Scientist: The site on this bacterial DUF1902 domain-containing protein mixes acidic side chains with aromatic and aliphatic ones, across helices and strands. How does an antibody Fv cover the greasy parts while satisfying the charges?

The target is: MGKKAEIRLDILIKKEEDYFLAHCLQFDIVTTADTLEEVRKDIINLCRAHIEFSHEHDNLDYLFSPAPKEVWAEYLAMSKKEDCDVENTSFNDSPRMNPFTAQEVYCYA

The starting Fv, numbered sequentially along each chain, is: VH: QVQLVESGGGVVQPGRSLRLSCASSGFTFSLFGIHWVRQPPGKGLEWVAFILFSGRKKYYSDSVKGRFTISRDNSKNTVYLQMNSLRAEDTALYYCARALELSPRRLPTDYWGQGTLVTVSS VL: EIVLTQSPSSLSASVQDRVTITCRASQVINKQLAWFQQKPGKAPKLLIYAASNLQSGVPSRFRGSGSGTDFTLTISSLQPEDFATYYCQQGYSSRLTFGGGTKVDIK

Folding the sequences together gives this model.
């Protein structure tokens, strides 16, 4: 069995008025939740499911659909701020899927 | 092998209740949303309800809102559709179908069950 | 509500004919359109997702195209097993909608 390449994900997390928003930049996946813990869990699970779907359908060209340039610029700006958390996590769930790492950036408001 | 199996259909009188189940296997159930879609005999496909992978978001068609409730138990790999105040127009073959909900909502219902028949007649 | 207008509602064709089915959305849905095949007594089967991506195991004679509001399913050389009803589905909103279906009958 061939080894699948590792995927590197960048995730921007923001607090809105009444909810948290998480945006995966490589996949252009957005989700919201009531708490930071929920939105972090949800965005990772959605990214995992997206990778799984792409393998189940033998269409890895579908896998990447990057977020708009404006979101990338916001992410980079926030990742350099001193009062923002940057957290890195690795996932290797199954030989049927790519392992991936996620860098999450969240600035406490 | 991705599988979804519906159960709980039957013949009921108008105004009564019925609960459908969608049992799943062959995939990581807790990562996927589930839609219910129905097909009245001889007619096309009609979306009924959706539940997000986490269960935190639920959506209903206008024709069933207030009468049907979708829920899930991730420990049992099962989604439920509680159907109250059934009407003759609810008569249909009810399918469950798996979905990957992304924003923007990019992916369709890729795997479907074989359906369970609900007949509402007096 | 996003309405999908599918045409024709039915057609008759011979084996090896080229068949074209269209689906028009009431608003821009980018590429968030799928095509399904349904045979009598069976569940719908996904053929095409994201407008043009062929589902694994689907013959290459099926092709999807389009973006925005206008989408097409083409069967380049109709086979006996392709006589079925075809549906388009949009997943752009959280409320799925389906086209009215196109029945493809043997001539």
């Amino acid at each position: 069995m061939g080894k699948k390449a590792e995927i590197r994900l960048d995730i921007l997390i923001k607090k809105e008025e009444d909810y948290f928003l998480a945006h995966c930049l490589q996949f252009d996946i957005v989700t919201t939740a009531d708490t930071l813990e929920e939105v972090r869990k949800d965005i990772i699970n959605l990214c995992r499911a997206h990778i799984e779907f792409s393998h189940e359908h033998d269409n890895l060209d579908y896998l990447f659909s990057p977020a708009p340039k404006e979101v990338w610029a916001e992410y980079l700006a926030m990742s350099k701020k001193e009062d923002c958390d940057v957290e890195n996590t690795s996932f290797n769930d199954s030989p049927r899927m790519n392992p991936f790492t996620a860098q999450e950036v969240y600035c406490y408001a | 092998q991705v599988q979804l199996v519906e159960s709980g259909g039957g013949v009921v009188q108008p105004g009564r209740s019925l609960r459908l189940s969608c049992a799943s296997s062959g995939f990581t159930f807790s990562l996927f949303g589930i839609h219910w879609v129905r097909q009245p005999p001889g007619k096309g496909l009609e979306w009924v309800a959706f539940i997000l992978f986490s269960g935190r978001k639920k959506y209903y068609s206008d024709s069933v809102k207030g009468r049907f409730t979708i829920s899930r138990d991730n420990s049992k790999n099962t989604v439920y559709l509680q159907m109250n105040s059934l009407r003759a127009e609810d008569t249909a073959l009810y399918y469950c179908a798996r979905a990957l909900e992304l924003s923007p909502r990019r992916l369709p219902t890729d795997y479907w069950g074989q359906g369970t028949l609900v007949t509402v007649s007096s | 509500e996003i309405v999908l207008t599918q045409s024709p509602s039915s057609l008759s064709a011979s084996v090896q004919d080229r068949v074209t089915i269209t689906c028009r959305a009431s608003q821009v849905i980018n590429k968030q359109l799928a095509w399904f095949q349904q045979k009598p007594g069976k569940a719908p089967k996904l053929l095409i997702y994201a407008a043009s991506n062929l589902q694994s195991g689907v013959p290459s004679r099926f092709r999807g195209s389009g973006s925005g509001t206008d989408f097409t399913l083409t069967i380049s050389s109709l086979q006996p097993e392709d006589f079925a009803t075809y549906y388009c589905q949009q997943g752009y909103s959280s409320r799925l909608t389906f086209g009215g279906g196109t029945k493809v009958d043997i001539k």

Colleague: Every structure and binding effect here is a model prediction, with no experiment behind it.

Scientist: What does VH S30->K + L52->R do to affinity?

Colleague: It is predicted to raise it, making this the incumbent. Position 30 in CDR-H1 has no steady contact either way, while R52 in CDR-H2 now grazes target T31. Added positive charge may suit this acidic site, but the contacts explain little.

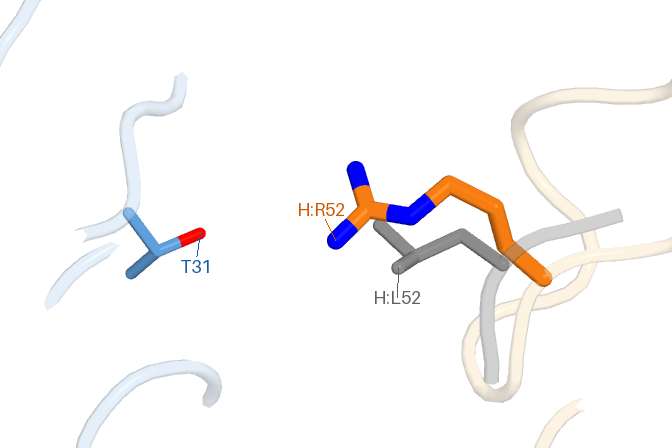
VH L52->R near target T31, with the old side chain gray, the new one orange and target residues blue. Each close-up shows one of several predicted models, with close polar atoms joined by dashes; the discussion ignores those that don't recur across predictions.

Scientist: Before I order VH P108->I, does it hurt binding?

Colleague: No, it helps greatly in the prediction and is carried forward. This CDR-H3 proline has no steady contact, whereas isoleucine packs against target F53 and Y62, plausibly giving those rings a better hydrophobic partner. The loop's contacts shift too: VH L107 leaves target F53, L102 reaches Y62 and takes over S103's backbone hydrogen bond to target V30, and R106 bonds to the backbone of target D28 as R105 releases that of target F27.

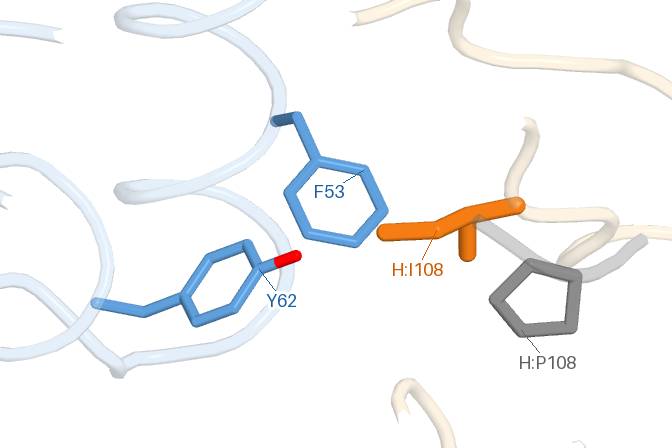
VH P108->I beside target F53 and Y62.

Scientist: Summarise the consequence of VH F53->I + L102->N.

Colleague: Sharply reduced predicted binding, with no reliable pose. In the incumbent, VH F53 in CDR-H2 lies against target D42, N45 and L46, and VH L102 against I29, H50 and Y62. Shrinking one and making the other polar probably costs hydrophobic packing.

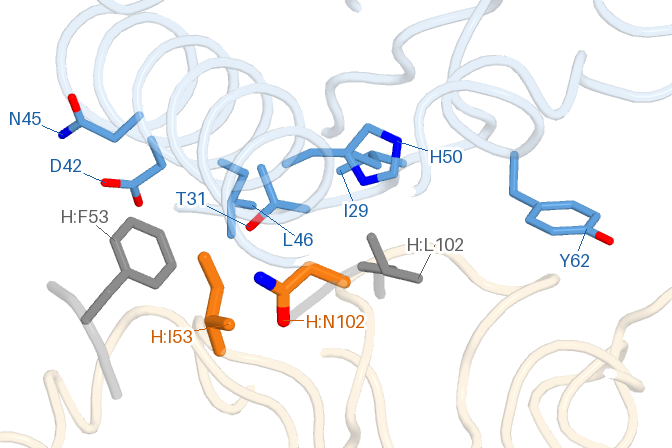
VH F53->I + L102->N with target I29, D42, L46, H50 and Y62.

Scientist: Where does VH L31->R + F32->Y stand against the incumbent?

Colleague: Far behind, as modelled, without a trustworthy pose. The original CDR-H1 pair covers target N45, R48, A49 and E52. Arginine might be repelled by R48, or the added hydroxyl might not fit.

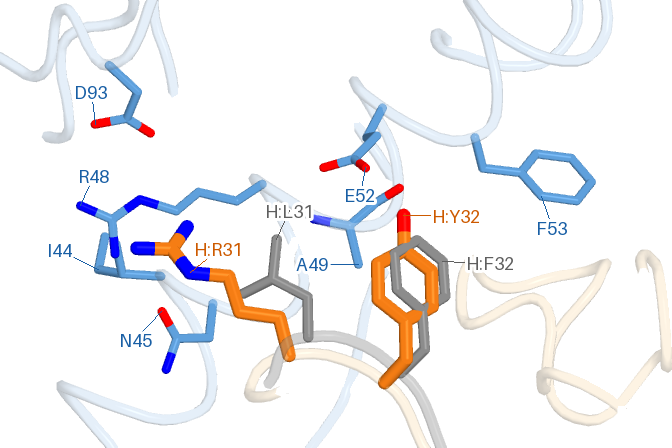
VH L31->R + F32->Y overlaid on the incumbent's pose, near target N45, R48, A49 and E52.

Scientist: What does VH R56->I + Y111->L do to affinity?

Colleague: Predicted affinity falls steeply. R56 in CDR-H2 forms a salt bridge with target D42 and rests on E38; isoleucine, with no charge to offer, only brushes E38. At the end of CDR-H3, leucine loses tyrosine's contact with target H57. Packing by VH F32, L102 and I108 also thins.

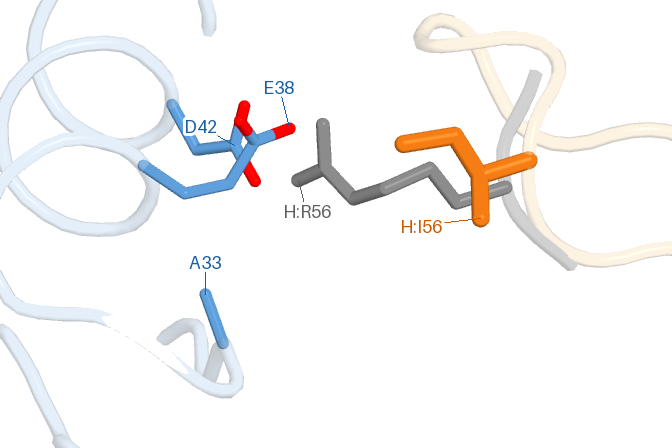
VH R56->I beside target E38 and D42.

Scientist: Would VH S54->R + E101->Y hurt binding?

Colleague: Yes, badly, the model says. Serine in CDR-H2 only skims target D42, and arginine gains a salt bridge there. However, VH R56 loses E38 and D42, and VH R52 loses a hydrogen bond to target T31. CDR-H3 position 101 stays marginal, near target L46.

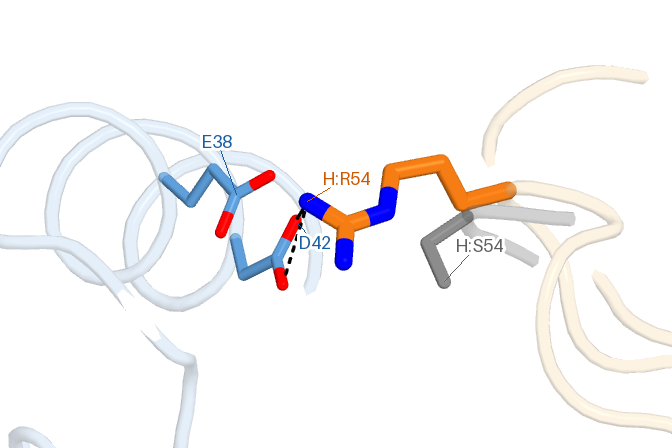
VH S54->R beside target E38 and D42.

Scientist: And the consequence of VH S54->K alone?

Colleague: Much weaker predicted binding. Lysine bridges target E38 and D42, yet VH R52 and R56 lose the same contacts as before. I infer that a long cation here displaces its neighbours, so new salt bridges need not be a net gain.

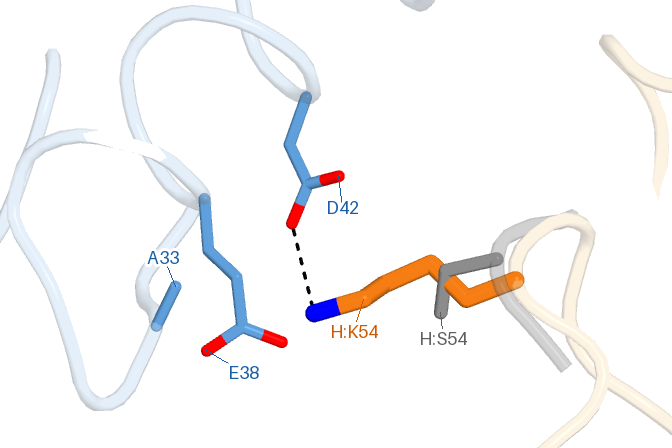
VH S54->K beside target A33, E38 and D42.

Scientist: Where does VH F32->P + S103->N stand?

Colleague: Far behind in the prediction, with no dependable pose. VH F32 normally covers target A49 and E52, and S103 sits against V30 on a target strand. Proline removes the ring and may distort CDR-H1, while asparagine may crowd the strand.

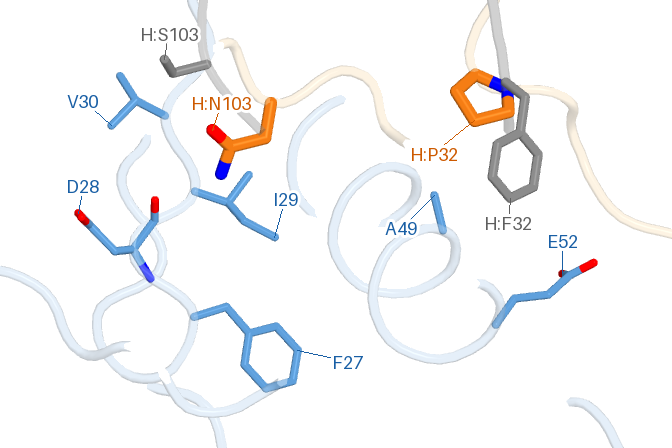
VH F32->P + S103->N overlaid on the incumbent's pose, near target V30, A49 and E52.

Scientist: How does VH R56->K + VL A50->E affect affinity?

Colleague: It leaves predicted affinity about the same, so the incumbent stays. Lysine trades the salt bridge with target D42 for one with E38, suggesting either acid can serve. Glutamate in CDR-L2 gives up alanine's contact with target Y62, which VH L102 also loses.

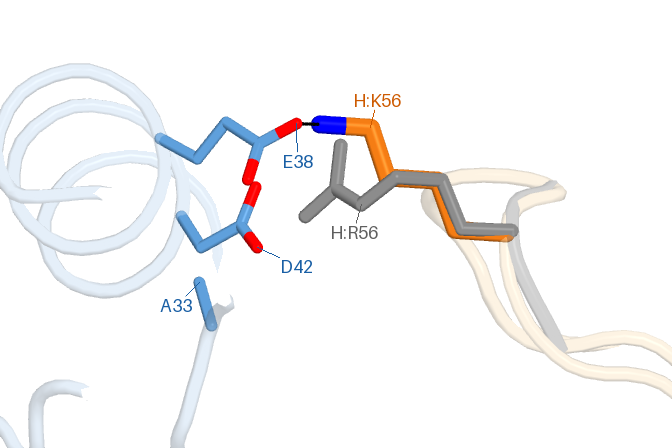
VH R56->K beside target E38 and D42.

Scientist: Is there any harm in ordering VH L31->Y?

Colleague: No, it is predicted to be essentially neutral, and is not kept. Tyrosine covers target N45, R48 and A49 as leucine does, adding a hydrogen bond to R48 without evident benefit. There seems to be room for a ring.

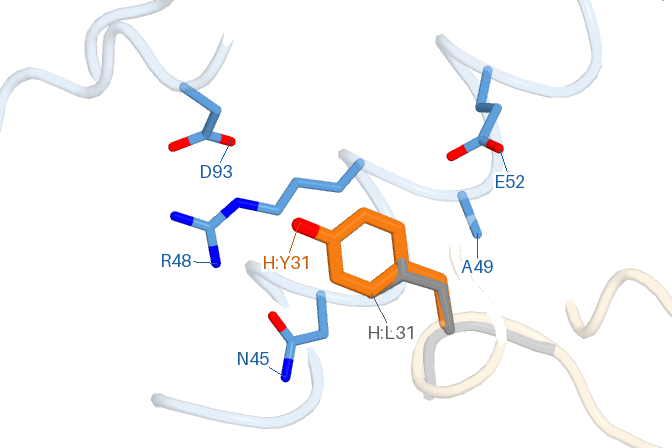
VH L31->Y against target N45, R48 and A49.

Scientist: Sum up VH R56->H + L100->F.

Colleague: Greatly reduced computed binding. Histidine, shorter and mostly uncharged, loses the salt bridge to target D42 and scarcely reaches E38. Phenylalanine in CDR-H3 keeps leucine's contacts with target A49 and F53 and adds H50. That makes the lost charge my suspect, though neither edit is isolated.

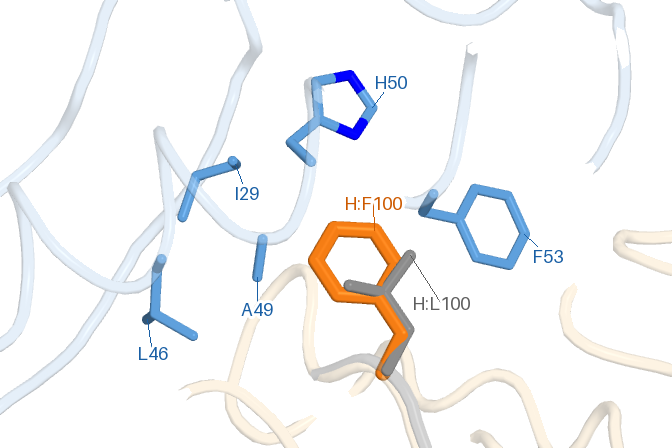
VH L100->F among target A49, H50 and F53.

Scientist: How does VH F32->W + L100->R compare with the incumbent?

Colleague: It is predicted to trail far behind, and no convincing pose emerges. Both original residues pack on target A49, so a larger ring and a buried charge could each upset that nonpolar spot.

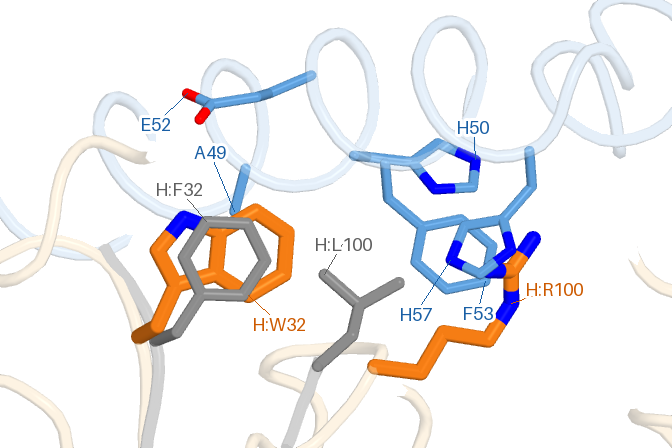
VH F32->W + L100->R overlaid on the incumbent's pose, near target A49, E52 and F53.

Scientist: What does VH S54->N + VL S94->Y do to affinity?

Colleague: It raises predicted affinity, giving a new incumbent. Asparagine turns serine's glancing contact with target D42 into a hydrogen bond, and seems compact enough to leave VH R56 in place. Position 94 in CDR-L3 has no steady contact before or after, though I cannot exclude a contribution from it.

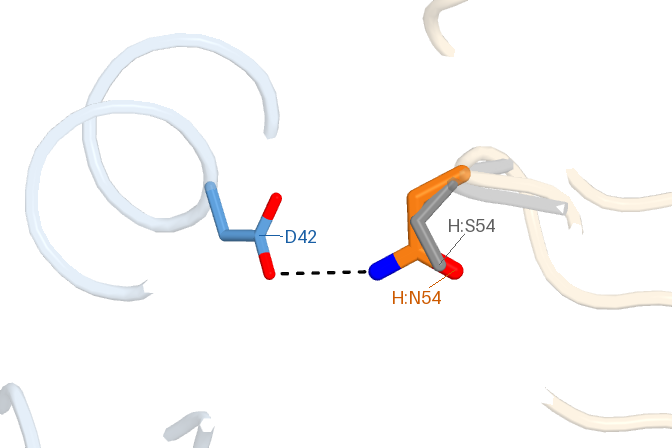
VH S54->N beside target D42.

Scientist: Does VH F27->S + D110->L hurt binding?

Colleague: Yes, predicted binding suffers heavily. Leucine in CDR-H3 removes a like-charge pairing with target E56 and still touches F53, but forfeits aspartate's hydrogen bond and packing with H57. Serine in CDR-H1 drops faint contacts with target E52 and E56, and neighbouring VH T28 loses its hydrogen bonds to E52. Those polar losses may outweigh the relieved repulsion.

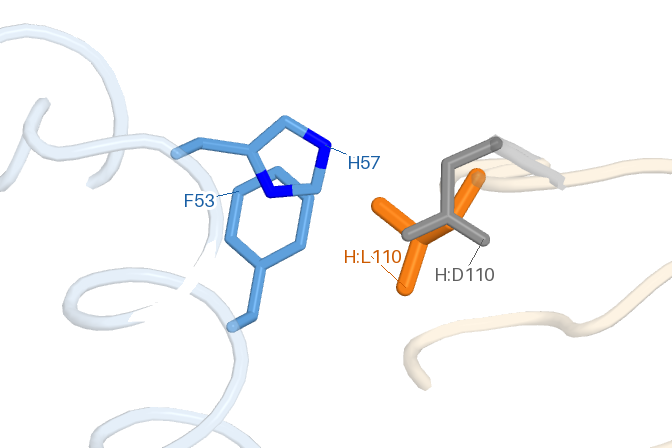
VH D110->L beside target F53 and H57.

Scientist: What is the consequence of VH R98->Y + L102->I?

Colleague: Far weaker modelled binding, with no credible pose. Tyrosine cannot replace the salt bridge from R98, in CDR-H3, to target E56. Isoleucine branches nearer the backbone than leucine, which might disturb the fit against target I29, H50 and Y62 or the bond to V30.

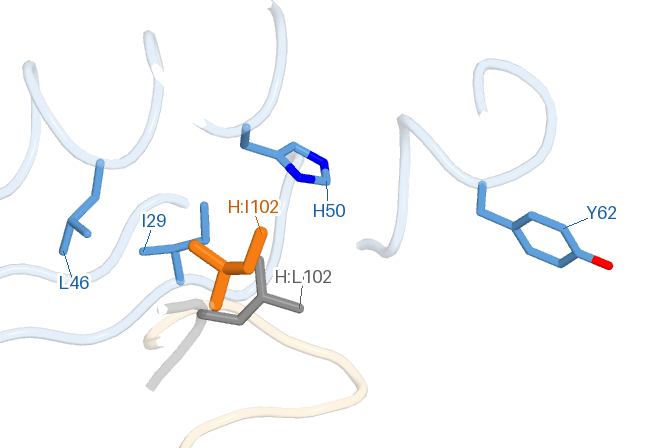
VH L102->I with target I29, L46, H50 and Y62.

Scientist: Where does VH F27->M + R52->Q stand?

Colleague: About level in the prediction, so the incumbent remains. Methionine grazes target E52 and E56 just as phenylalanine does. Glutamine loses arginine's hydrogen bond to target T31, which therefore looks dispensable in this pairing.

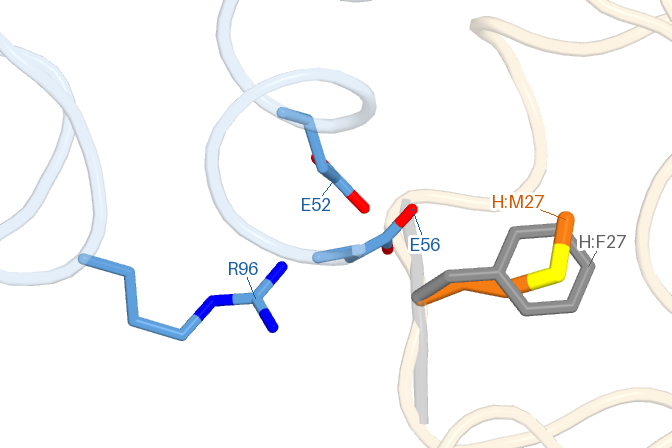
VH F27->M near target E52 and E56.

Scientist: Which design is best overall?

Colleague: The one carrying VH S30->K + L52->R + S54->N + P108->I and VL S94->Y. It is predicted to bind far better than the start, with a confidently modelled interface.

Its sequence is: VH: QVQLVESGGGVVQPGRSLRLSCASSGFTFKLFGIHWVRQPPGKGLEWVAFIRFNGRKKYYSDSVKGRFTISRDNSKNTVYLQMNSLRAEDTALYYCARALELSPRRLITDYWGQGTLVTVSS VL: EIVLTQSPSSLSASVQDRVTITCRASQVINKQLAWFQQKPGKAPKLLIYAASNLQSGVPSRFRGSGSGTDFTLTISSLQPEDFATYYCQQGYSYRLTFGGGTKVDIK

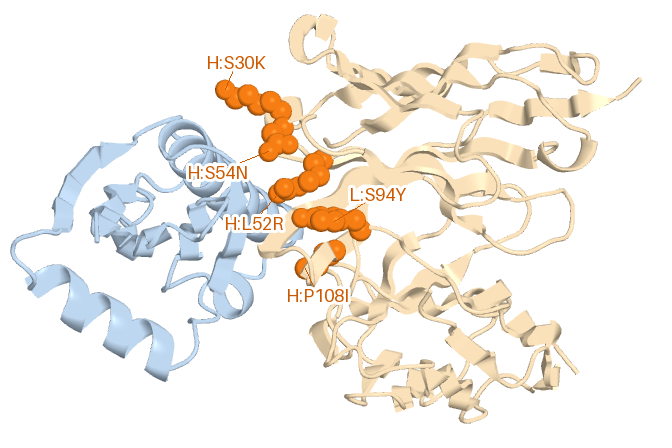
The final complex, with the target pale blue, the binder pale orange and side chains differing from the start as orange spheres.

Scientist: So what does this target want from a binder?

Colleague: The predictions favor a hydrophobic centre with well-placed polar partners around it. The clearest single gain is isoleucine at VH 108, against target F53 and Y62. They also favor keeping VH F32, F53, L100 and L102 over the nonpolar patch of target I29, L46 and A49, with leucine or tyrosine at VH 31. Much of this rests on paired edits, so individual requirements are uncertain.

For the target's acids, they favor arginine or lysine at VH 56 facing E38 and D42, a small polar residue such as asparagine at VH 54, and VH R98 opposite E56. VH T28 supplies hydrogen bonds to target E52, while VH D110 and Y111 join VL Q55 around target H57, and VL Y49 covers target F53 and Y62.

They argue against long cations at VH 54, removing the charge at VH 56, putting polar or charged side chains in the hydrophobic centre, and trading hydrogen bonds for grease at its edge.